# Tuning a minibinder against a mycobacterial molybdopterin biosynthesis protein

Target, a molybdopterin biosynthesis protein from Mycobacteriaceae: MVADGNPVGEALHDAVNAGVDVIITSGGTGISPTDTTPEHTVAVLDYVIPGLADAIRRSGLPKVPTSVLSRGVCGVAGRTLIINLPGSPGGVRDGLGVLADVLDHALEQIAGGDHPR

Starting binder, 83 residues: SSSSSIPTASVVIDVNGKSFKLIIIISDPDFVEEMQEIMDKRKEEVEESADESESLKEVVNKYLINLLDEILKKFFGSSSSSQ

Predicted complex (target, then binder):
């Protein structure tokens, strides 16, 4: 299933264990055989936020129709919000714009400590 | 156990005894050093300008907006000729 010792996977695991609030990745989200960031991300997630990932890939439309080929994911691992962004500069810009619109609310839900209520 | 083999940039923003920790994982090692510098500079600016009435959430949101502006300048505006 998963390649052991992958640097992205190790960095994700270490950061989640350190209890950081947000991890943003850039790159490795396309359909190339070497694009494995989404799989390493899913491996550490407790659950995914499909709508956020969809908003990020759709933020390139219509200017960048190939943005729908992004396999990036978003989700929560422990107390950490994890966001995959594309490797292109435009994709990073657009994805950060999407994140900025929702981050306050997402952090409130994750860091409230009362989520299960 | 101790260190990641891929370059990362990180920042901790402290407001009223609460902190926000952000890590960015970047495939391009040349980009990571510049990102770290930008993140540190923006942290200082946001923490210096923060009103005592601002919550951690407000400061973090301002930080992310400022970070986005700097990334746009560094990697899309000033480094490329649009001709």
């Amino acid at each position: 299933m998963v390649a052991d010792g992958n640097p992205v996977g190790e960095a994700l695991h270490d950061a989640v264990n350190a209890g950081v609030d947000v991890i943003i990745t850039s790159g490795g989200t396309g359909i190339s055989p070497t694009d494995t960031t989404p799989e390493h991300t899913v491996a550490v997630l407790d659950y995914v936020i499909p709508g956020l990932a969809d908003a990020i890939r759709r933020s390139g439309l219509p200017k960048v129709p190939t943005s729908v080929l992004s396999r990036g994911v978003c989700g929560v691992a422990g107390r950490t919000l994890i966001i995959n962004l594309p490797g292109s500069p435009g994709g990073v810009r657009d994805g950060l714009g999407v994140l900025a619109d929702v981050l306050d609310h997402a952090l409130e839900q994750i860091a409230g400590g009362d989520h299960p209520r | 156990s101790s260190s990641s083999s891929i370059p990362t940039a990180s920042v901790v923003i402290d407001v009223n005894g609460k902190s926000f920790k952000l890590i960015i994982i970047i495939s391009d090692p040349d980009f990571v050093e510049e990102m770290q510098e930008i993140m540190d500079k923006r942290k200082e600016e946001v923490e210096e300008s923060a009103d005592e009435s601002e919550s951690l959430k407000e400061v973090v949101n301002k930080y992310l907006i400022n970070l986005l502006d700097e990334i746009l300048k560094k990697f899309f505006g000033s480094s490329s000729s649009s001709q």

The site centered on a target strand, Val22 to Ser26, with helices on either side. The binder's second strand paired with it through backbone hydrogen bonds from Lys21, Ile23 and Ile25, while its second helix lay along the target's surface from Pro89 to Glu108. All structures and binding effects here were computed, and only experiments could confirm them.

Each variant was compared with the reference, the best design up to that point. Mutations always refer to the binder.

## 1. F20I/I71L

Modeling suggested that F20I/I71L cost the binder affinity. The ring of binder Phe20 had reached target Asp21, Val22 and Leu107, whereas the smaller isoleucine kept only Leu107. Leu71 lost Ile71's marginal contact with target Leu96. Reduced coverage at position 20 was a plausible cause, though the mutations were not separated.

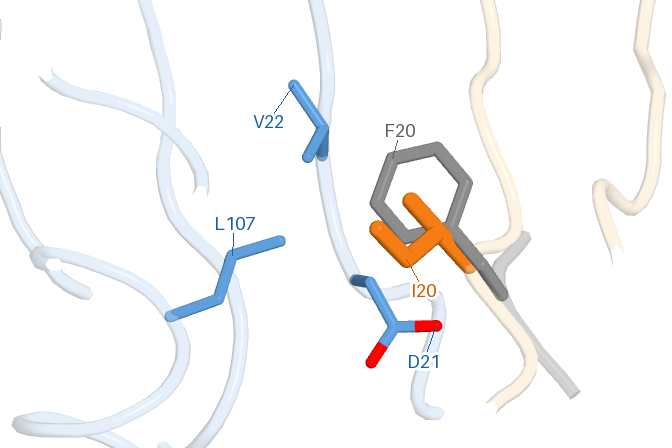
F20I beside target Asp21, Val22 and Leu107, with the old side chain gray, the new one orange and target residues blue. Dashes in these pictures mark polar contacts in a single prediction; the discussion ignores those that don't recur across predictions.

## 2. K57E/F76M

Applied to the reference, K57E/F76M was predicted to be roughly neutral. Binder Glu57 replaced a salt bridge to target Glu108 with a like-charge approach, and Met76 kept target Pro89 but lost Gly90. Neither the bridge nor the aromatic ring appeared essential.

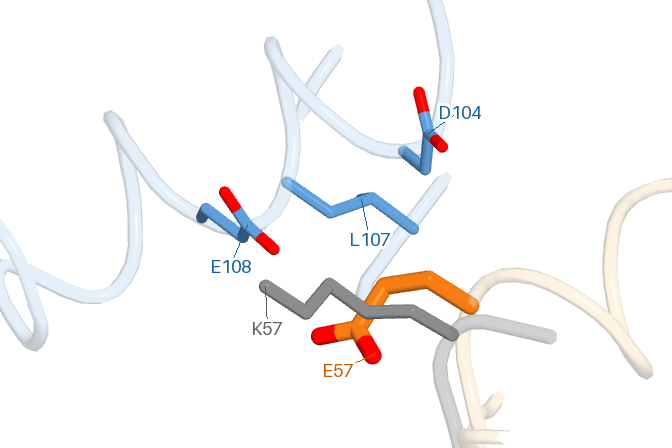
K57E with target Asp104, Leu107 and Glu108.

## 3. V60E/L72I

For predicted binding, V60E/L72I was detrimental. Binder Val60 had grazed target Leu103, and Leu72 had rested against target Arg93. The variant could not be placed reliably, so its contacts offered no explanation. A carboxylate near leucine and a β-branched residue in a helix were both possible liabilities.

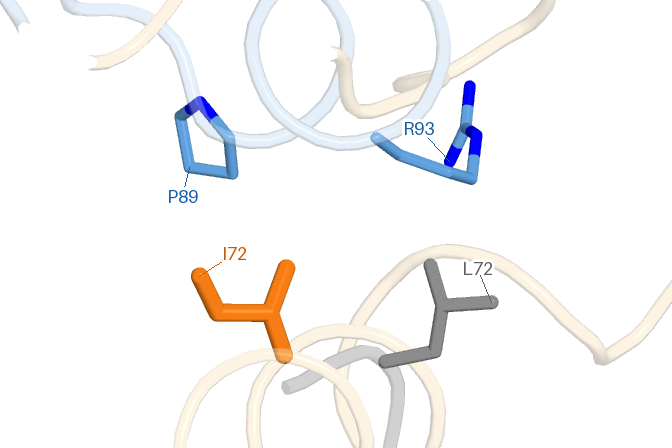
L72I near target Pro89 and Arg93, with the variant overlaid on the earlier design's pose.

## 4. F20Y/I23P

My reading of the model was that F20Y/I23P greatly weakened binding. No dependable binding mode emerged. Binder Ile23 had made backbone hydrogen bonds with target Val22 and Ile24, and proline, lacking an amide hydrogen, probably disrupted that pairing. The hydroxyl added to binder Phe20 could not be judged separately.

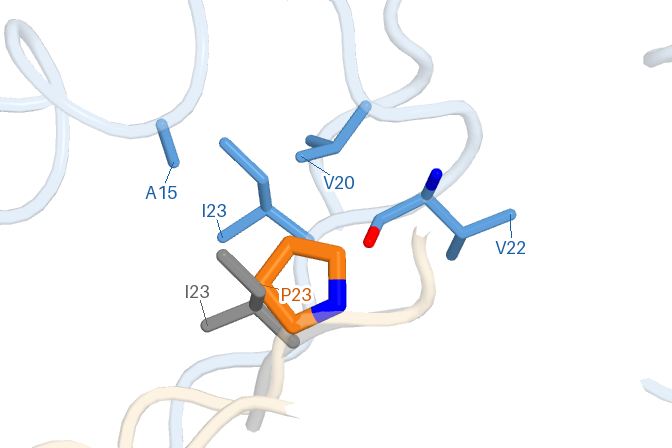
I23P with target Ala15, Val20, Val22 and Ile23.

## 5. L64E/F76L

With L64E/F76L in place, predicted binding fell. Binder residue 64 moved from target Leu103 to Leu96, and Leu76 did not maintain the ring's contacts with target Pro89 and Gly90. The binder shifted, also loosening its hold on target Val22, Ile24 and Arg93. I suspected the charge introduced among leucines.

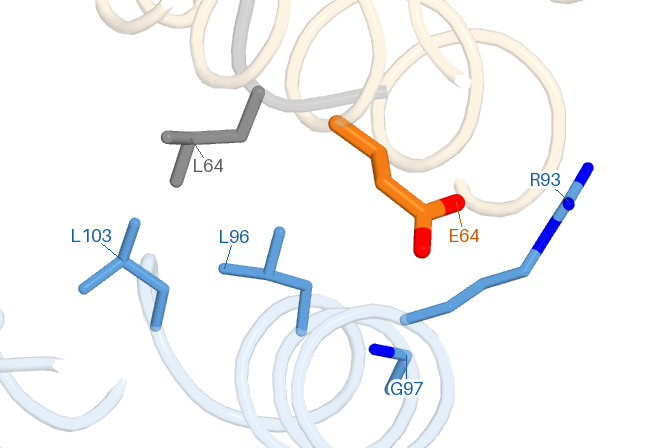
L64E with target Arg93, Leu96, Gly97 and Leu103.

## 6. I23L

The expected effect of I23L on affinity was negligible. Binder Leu23 gave up side-chain contacts with target Ala15 and Val20 but kept the backbone hydrogen bonds to Val22 and Ile24. This suggested that the main chain mattered most here.

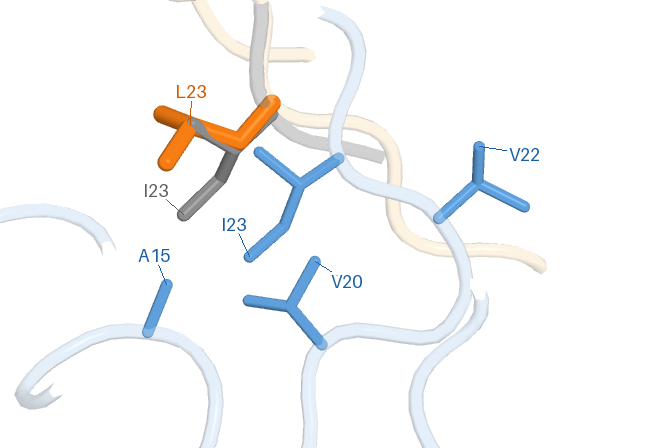
I23L with target Ala15, Val20, Val22 and Ile23.

## 7. V60Y/L72I

Upon V60Y/L72I, the modeled binder lost affinity. Binder Tyr60 reached target Leu107, where valine had only skimmed Leu103, and Ile72 still met target Arg93. These contacts did not explain the loss. L72I had now appeared in two poorer variants, but never alone.

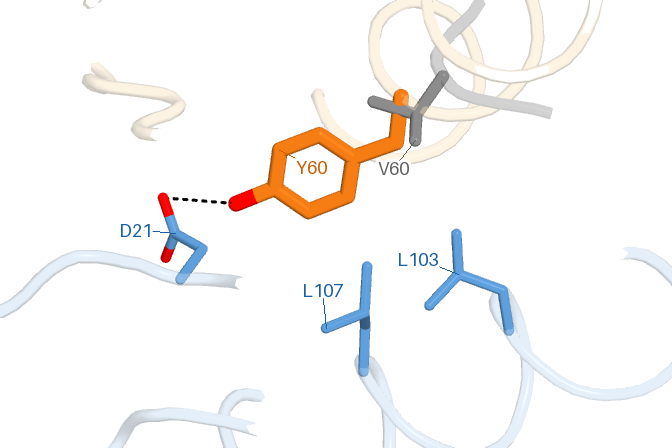
V60Y with target Asp21, Leu103 and Leu107.

## 8. S19Y/F20R/I24V

Introduced into the reference, S19Y/F20R/I24V disfavored binding in the calculation. Binder Arg20 formed a salt bridge with target Asp104 but lost Val22. Binder Val24 largely withdrew from target Ile24, and Tyr19, like the serine before it, scarcely met target Asp21.

The binder shifted, gaining polar links to target Asp104 and Glu108 while losing helix contacts with Leu103 and Arg93. The new polar interactions apparently did not repay the lost packing.

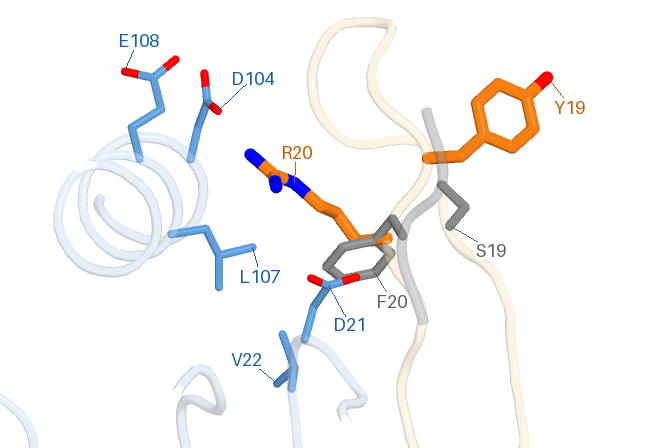
F20R and S19Y with target Asp21, Val22, Asp104, Leu107 and Glu108.

## 9. L22P

On its own, L22P was computed to be detrimental, and the resulting pose was uncertain. Binder Leu22 had lain against target Val22 and Ile24, in the middle of the paired strand. Proline probably both removed that cover and distorted the backbone.

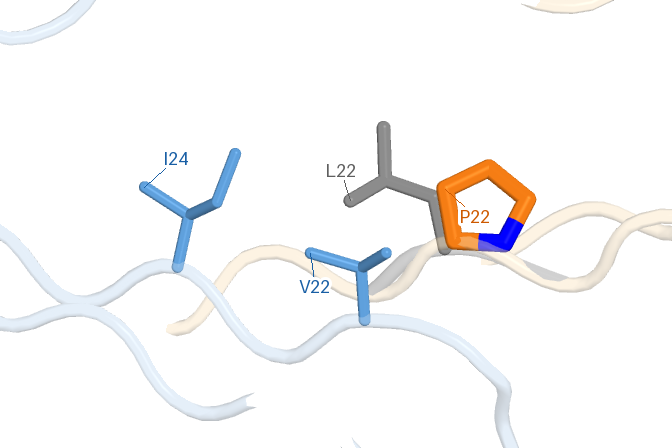
L22P with target Val22 and Ile24.

## 10. S4D/L22Y/L72P

From the prediction, I expected S4D/L22Y/L72P to weaken binding. Yet binder Tyr22 still covered target Val22 and Ile24, Pro72 still met target Arg93, and residue 4 stayed marginal to target Pro7. Elsewhere, binder Leu64 gained target Leu99 and Ala100, while binder Ile23 lost target Ala15. The contacts gave no clear cause, although proline could have strained the helix.

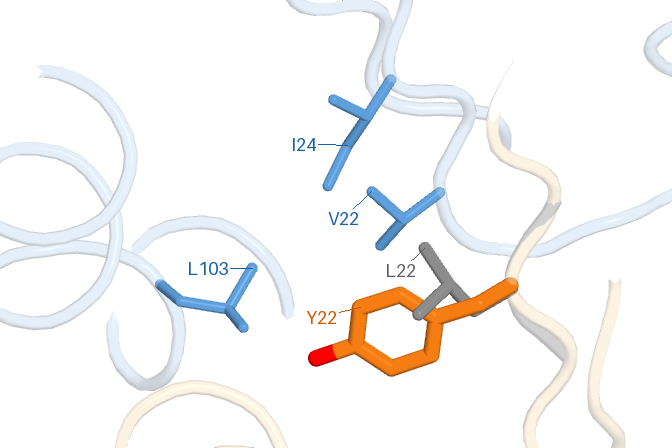
L22Y with target Val22, Ile24 and Leu103.

## 11. S5G/I6L

With S5G/I6L, modeled binding stayed about level. Binder Leu6 took over isoleucine's contacts with target Pro7 and Val8, and Gly5 only brushed target Pro7 and Glu10. This N-terminal loop seemed tolerant of modest changes.

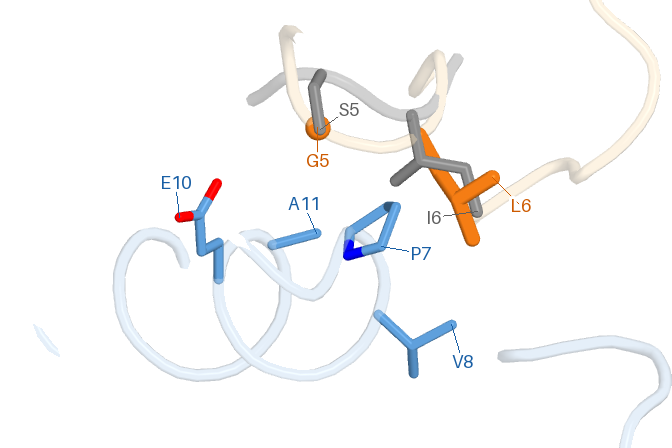
I6L and S5G with target Pro7, Val8, Glu10 and Ala11.

## 12. I25M

The predicted effect of I25M on affinity was beneficial, and this variant became the reference. Binder Met25 met the same target residues as isoleucine had (Ala11, Leu12, Ile23 and Thr25) and kept the backbone bonds to Ile24 and Ser26. Binder Ser27 lost its hydrogen bond to target Ser26, so the contacts alone did not explain the gain. The flexible, unbranched methionine may have fitted better between the target's helix and strand.

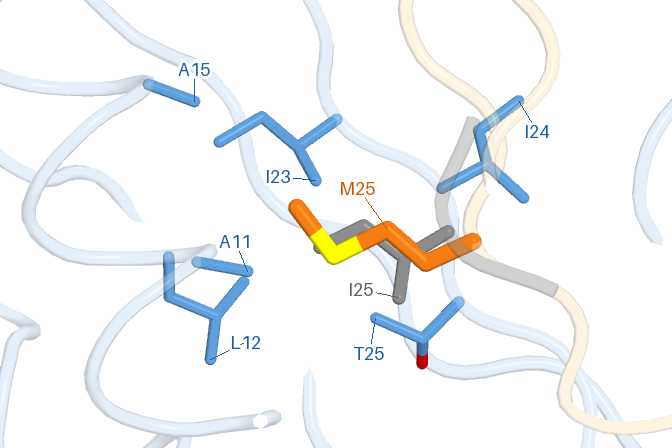
I25M with target Ala11, Leu12, Ala15, Ile23, Ile24 and Thr25.

## 13. K21R/K57E/F76S

Modeling indicated that, after K21R/K57E/F76S, the binder retained about the same affinity, and the I25M reference stood. Binder Arg21 preserved the strand pairing and added a hydrogen bond to the backbone of target Ala18. Glu57 lost the lysine's salt bridges, here to target Asp104 and Glu108, and Ser76 let go of target Pro89, Gly90 and Arg93. Either these contacts mattered little or their effects offset one another.

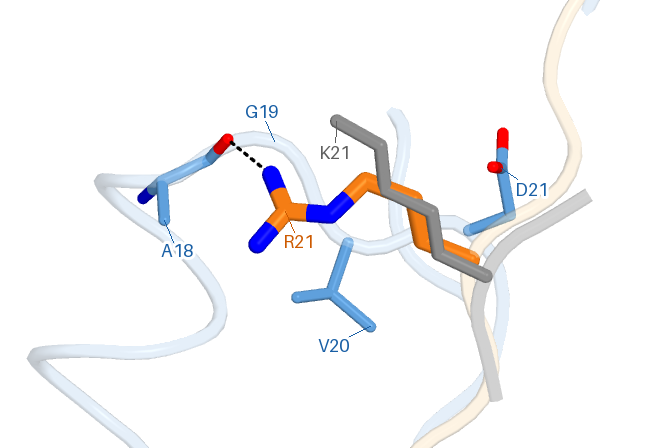
K21R with target Ala18, Gly19, Val20 and Asp21.

## 14. I23T/L72Q

Added to the reference, I23T/L72Q was predicted to favor binding, and both mutations were carried forward. Binder Thr23, a residue well suited to strands, lost target Val20 but kept the backbone pairing. Binder Leu72 had only grazed target Arg93 in the reference, whereas Gln72 hydrogen-bonded to it, as suits an amide facing a guanidinium group. Binder Phe31 also picked up target Ser88. The new bond was an attractive explanation, but neither mutation was tried alone.

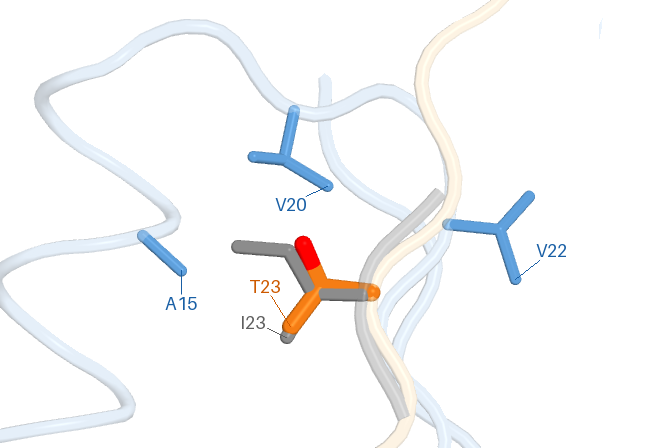
I23T with target Ala15, Val20 and Val22.

## 15. S4L/L22V/F31M

For computed binding, S4L/L22V/F31M was strongly detrimental. The shorter binder Val22 lost target Ile24 and only just reached target Val22. Met31 did not sustain the contacts of binder Phe31 with target Ser88, Pro89 and Val92, while Leu4 remained peripheral near target Pro7. Other contacts were both gained and lost. Thinning two hydrophobic patches at once probably accounted for the drop.

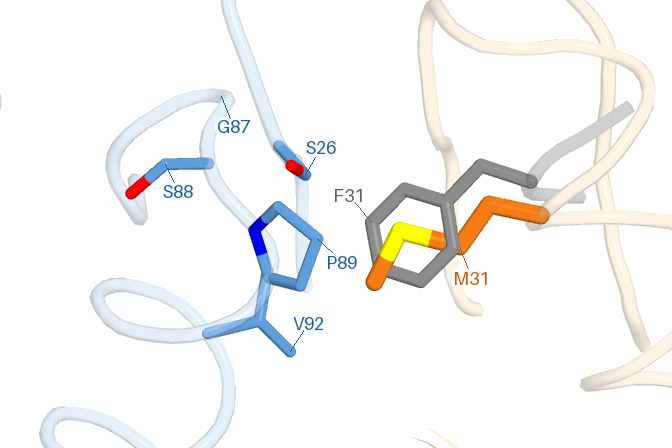
F31M with target Ser26, Gly87, Ser88, Pro89 and Val92.

## 16. K21D/S27E/L68R

I took the model to mean that K21D/S27E/L68R strengthened binding, and this variant replaced the reference. Binder Asp21 kept its backbone bonds and regained contact with target Val20. Where Ser27 had scarcely reached target Ser26, Glu27 made a backbone hydrogen bond with it and leaned on Gly27. Arg68 stayed against target Arg93, despite their like charges, but lost Leu96 and Gly97.

Along the binder helix, Leu64 exchanged target Leu103 for Leu99, Ile65 met target Ala100, and Asn61 bonded to that alanine's backbone. Longer strand pairing and a resettled helix may both have helped, but no single mutation could be credited.

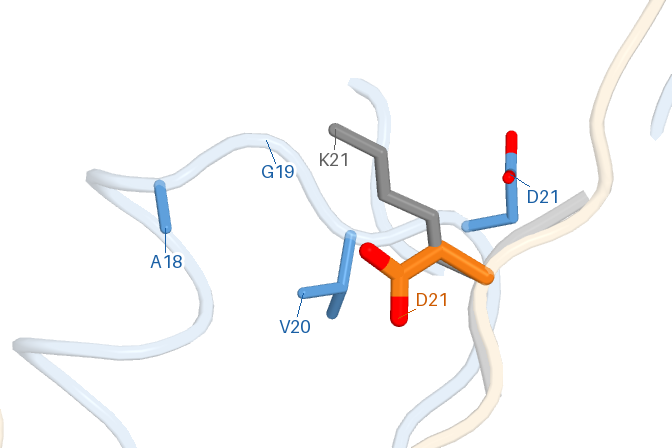
K21D with target Ala18, Gly19, Val20 and Asp21.

## What the predictions favor

The best design carried K21D/I23T/I25M/S27E/L68R/L72Q. It was predicted to bind far better than the start, with a confidently modeled interface.

Final binder: SSSSSIPTASVVIDVNGKSFDLTIMIEDPDFVEEMQEIMDKRKEEVEESADESESLKEVVNKYLINLRDEIQKKFFGSSSSSQ

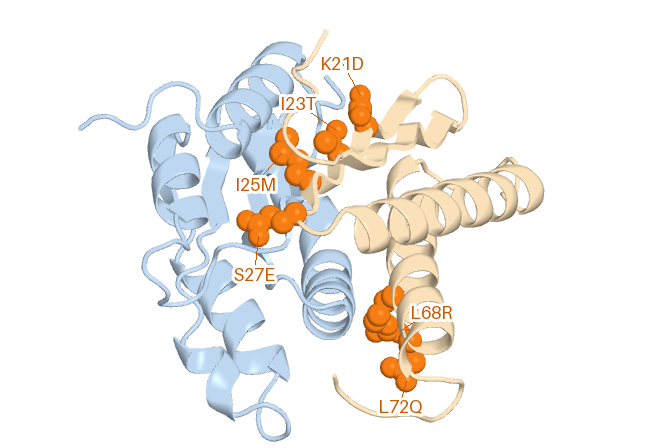
The final complex, with the target pale blue, the binder pale orange and side chains that differ from the start as orange spheres.

Above all, the predictions favored an unbroken binder strand, from residue 21 to 27, paired with target Asp21 to Ser26. Binder positions 21 and 23 accepted polar side chains while their backbone bonds held. Hydrophobic cover was best kept at binder Phe20, Leu22 and Ile24, over target Val22, Ile24 and Leu107. Methionine at binder position 25, facing target Ala11 and Leu12, was the only improvement shown by a lone mutation.

Beyond the strand, the preferred design had binder Phe31 against target Pro89 and Val92, Leu64 against target Leu99 and Ala100, and Gln72 hydrogen-bonded to target Arg93. Binder positions 57 and 76 appeared more forgiving.

The models argued against proline in the paired strand. More tentatively, since these changes came in combinations, they disfavored smaller side chains at binder positions 20, 22, 24 and 31, glutamate at 60 or 64, isoleucine or proline at 72, and trading hydrophobic packing for salt bridges.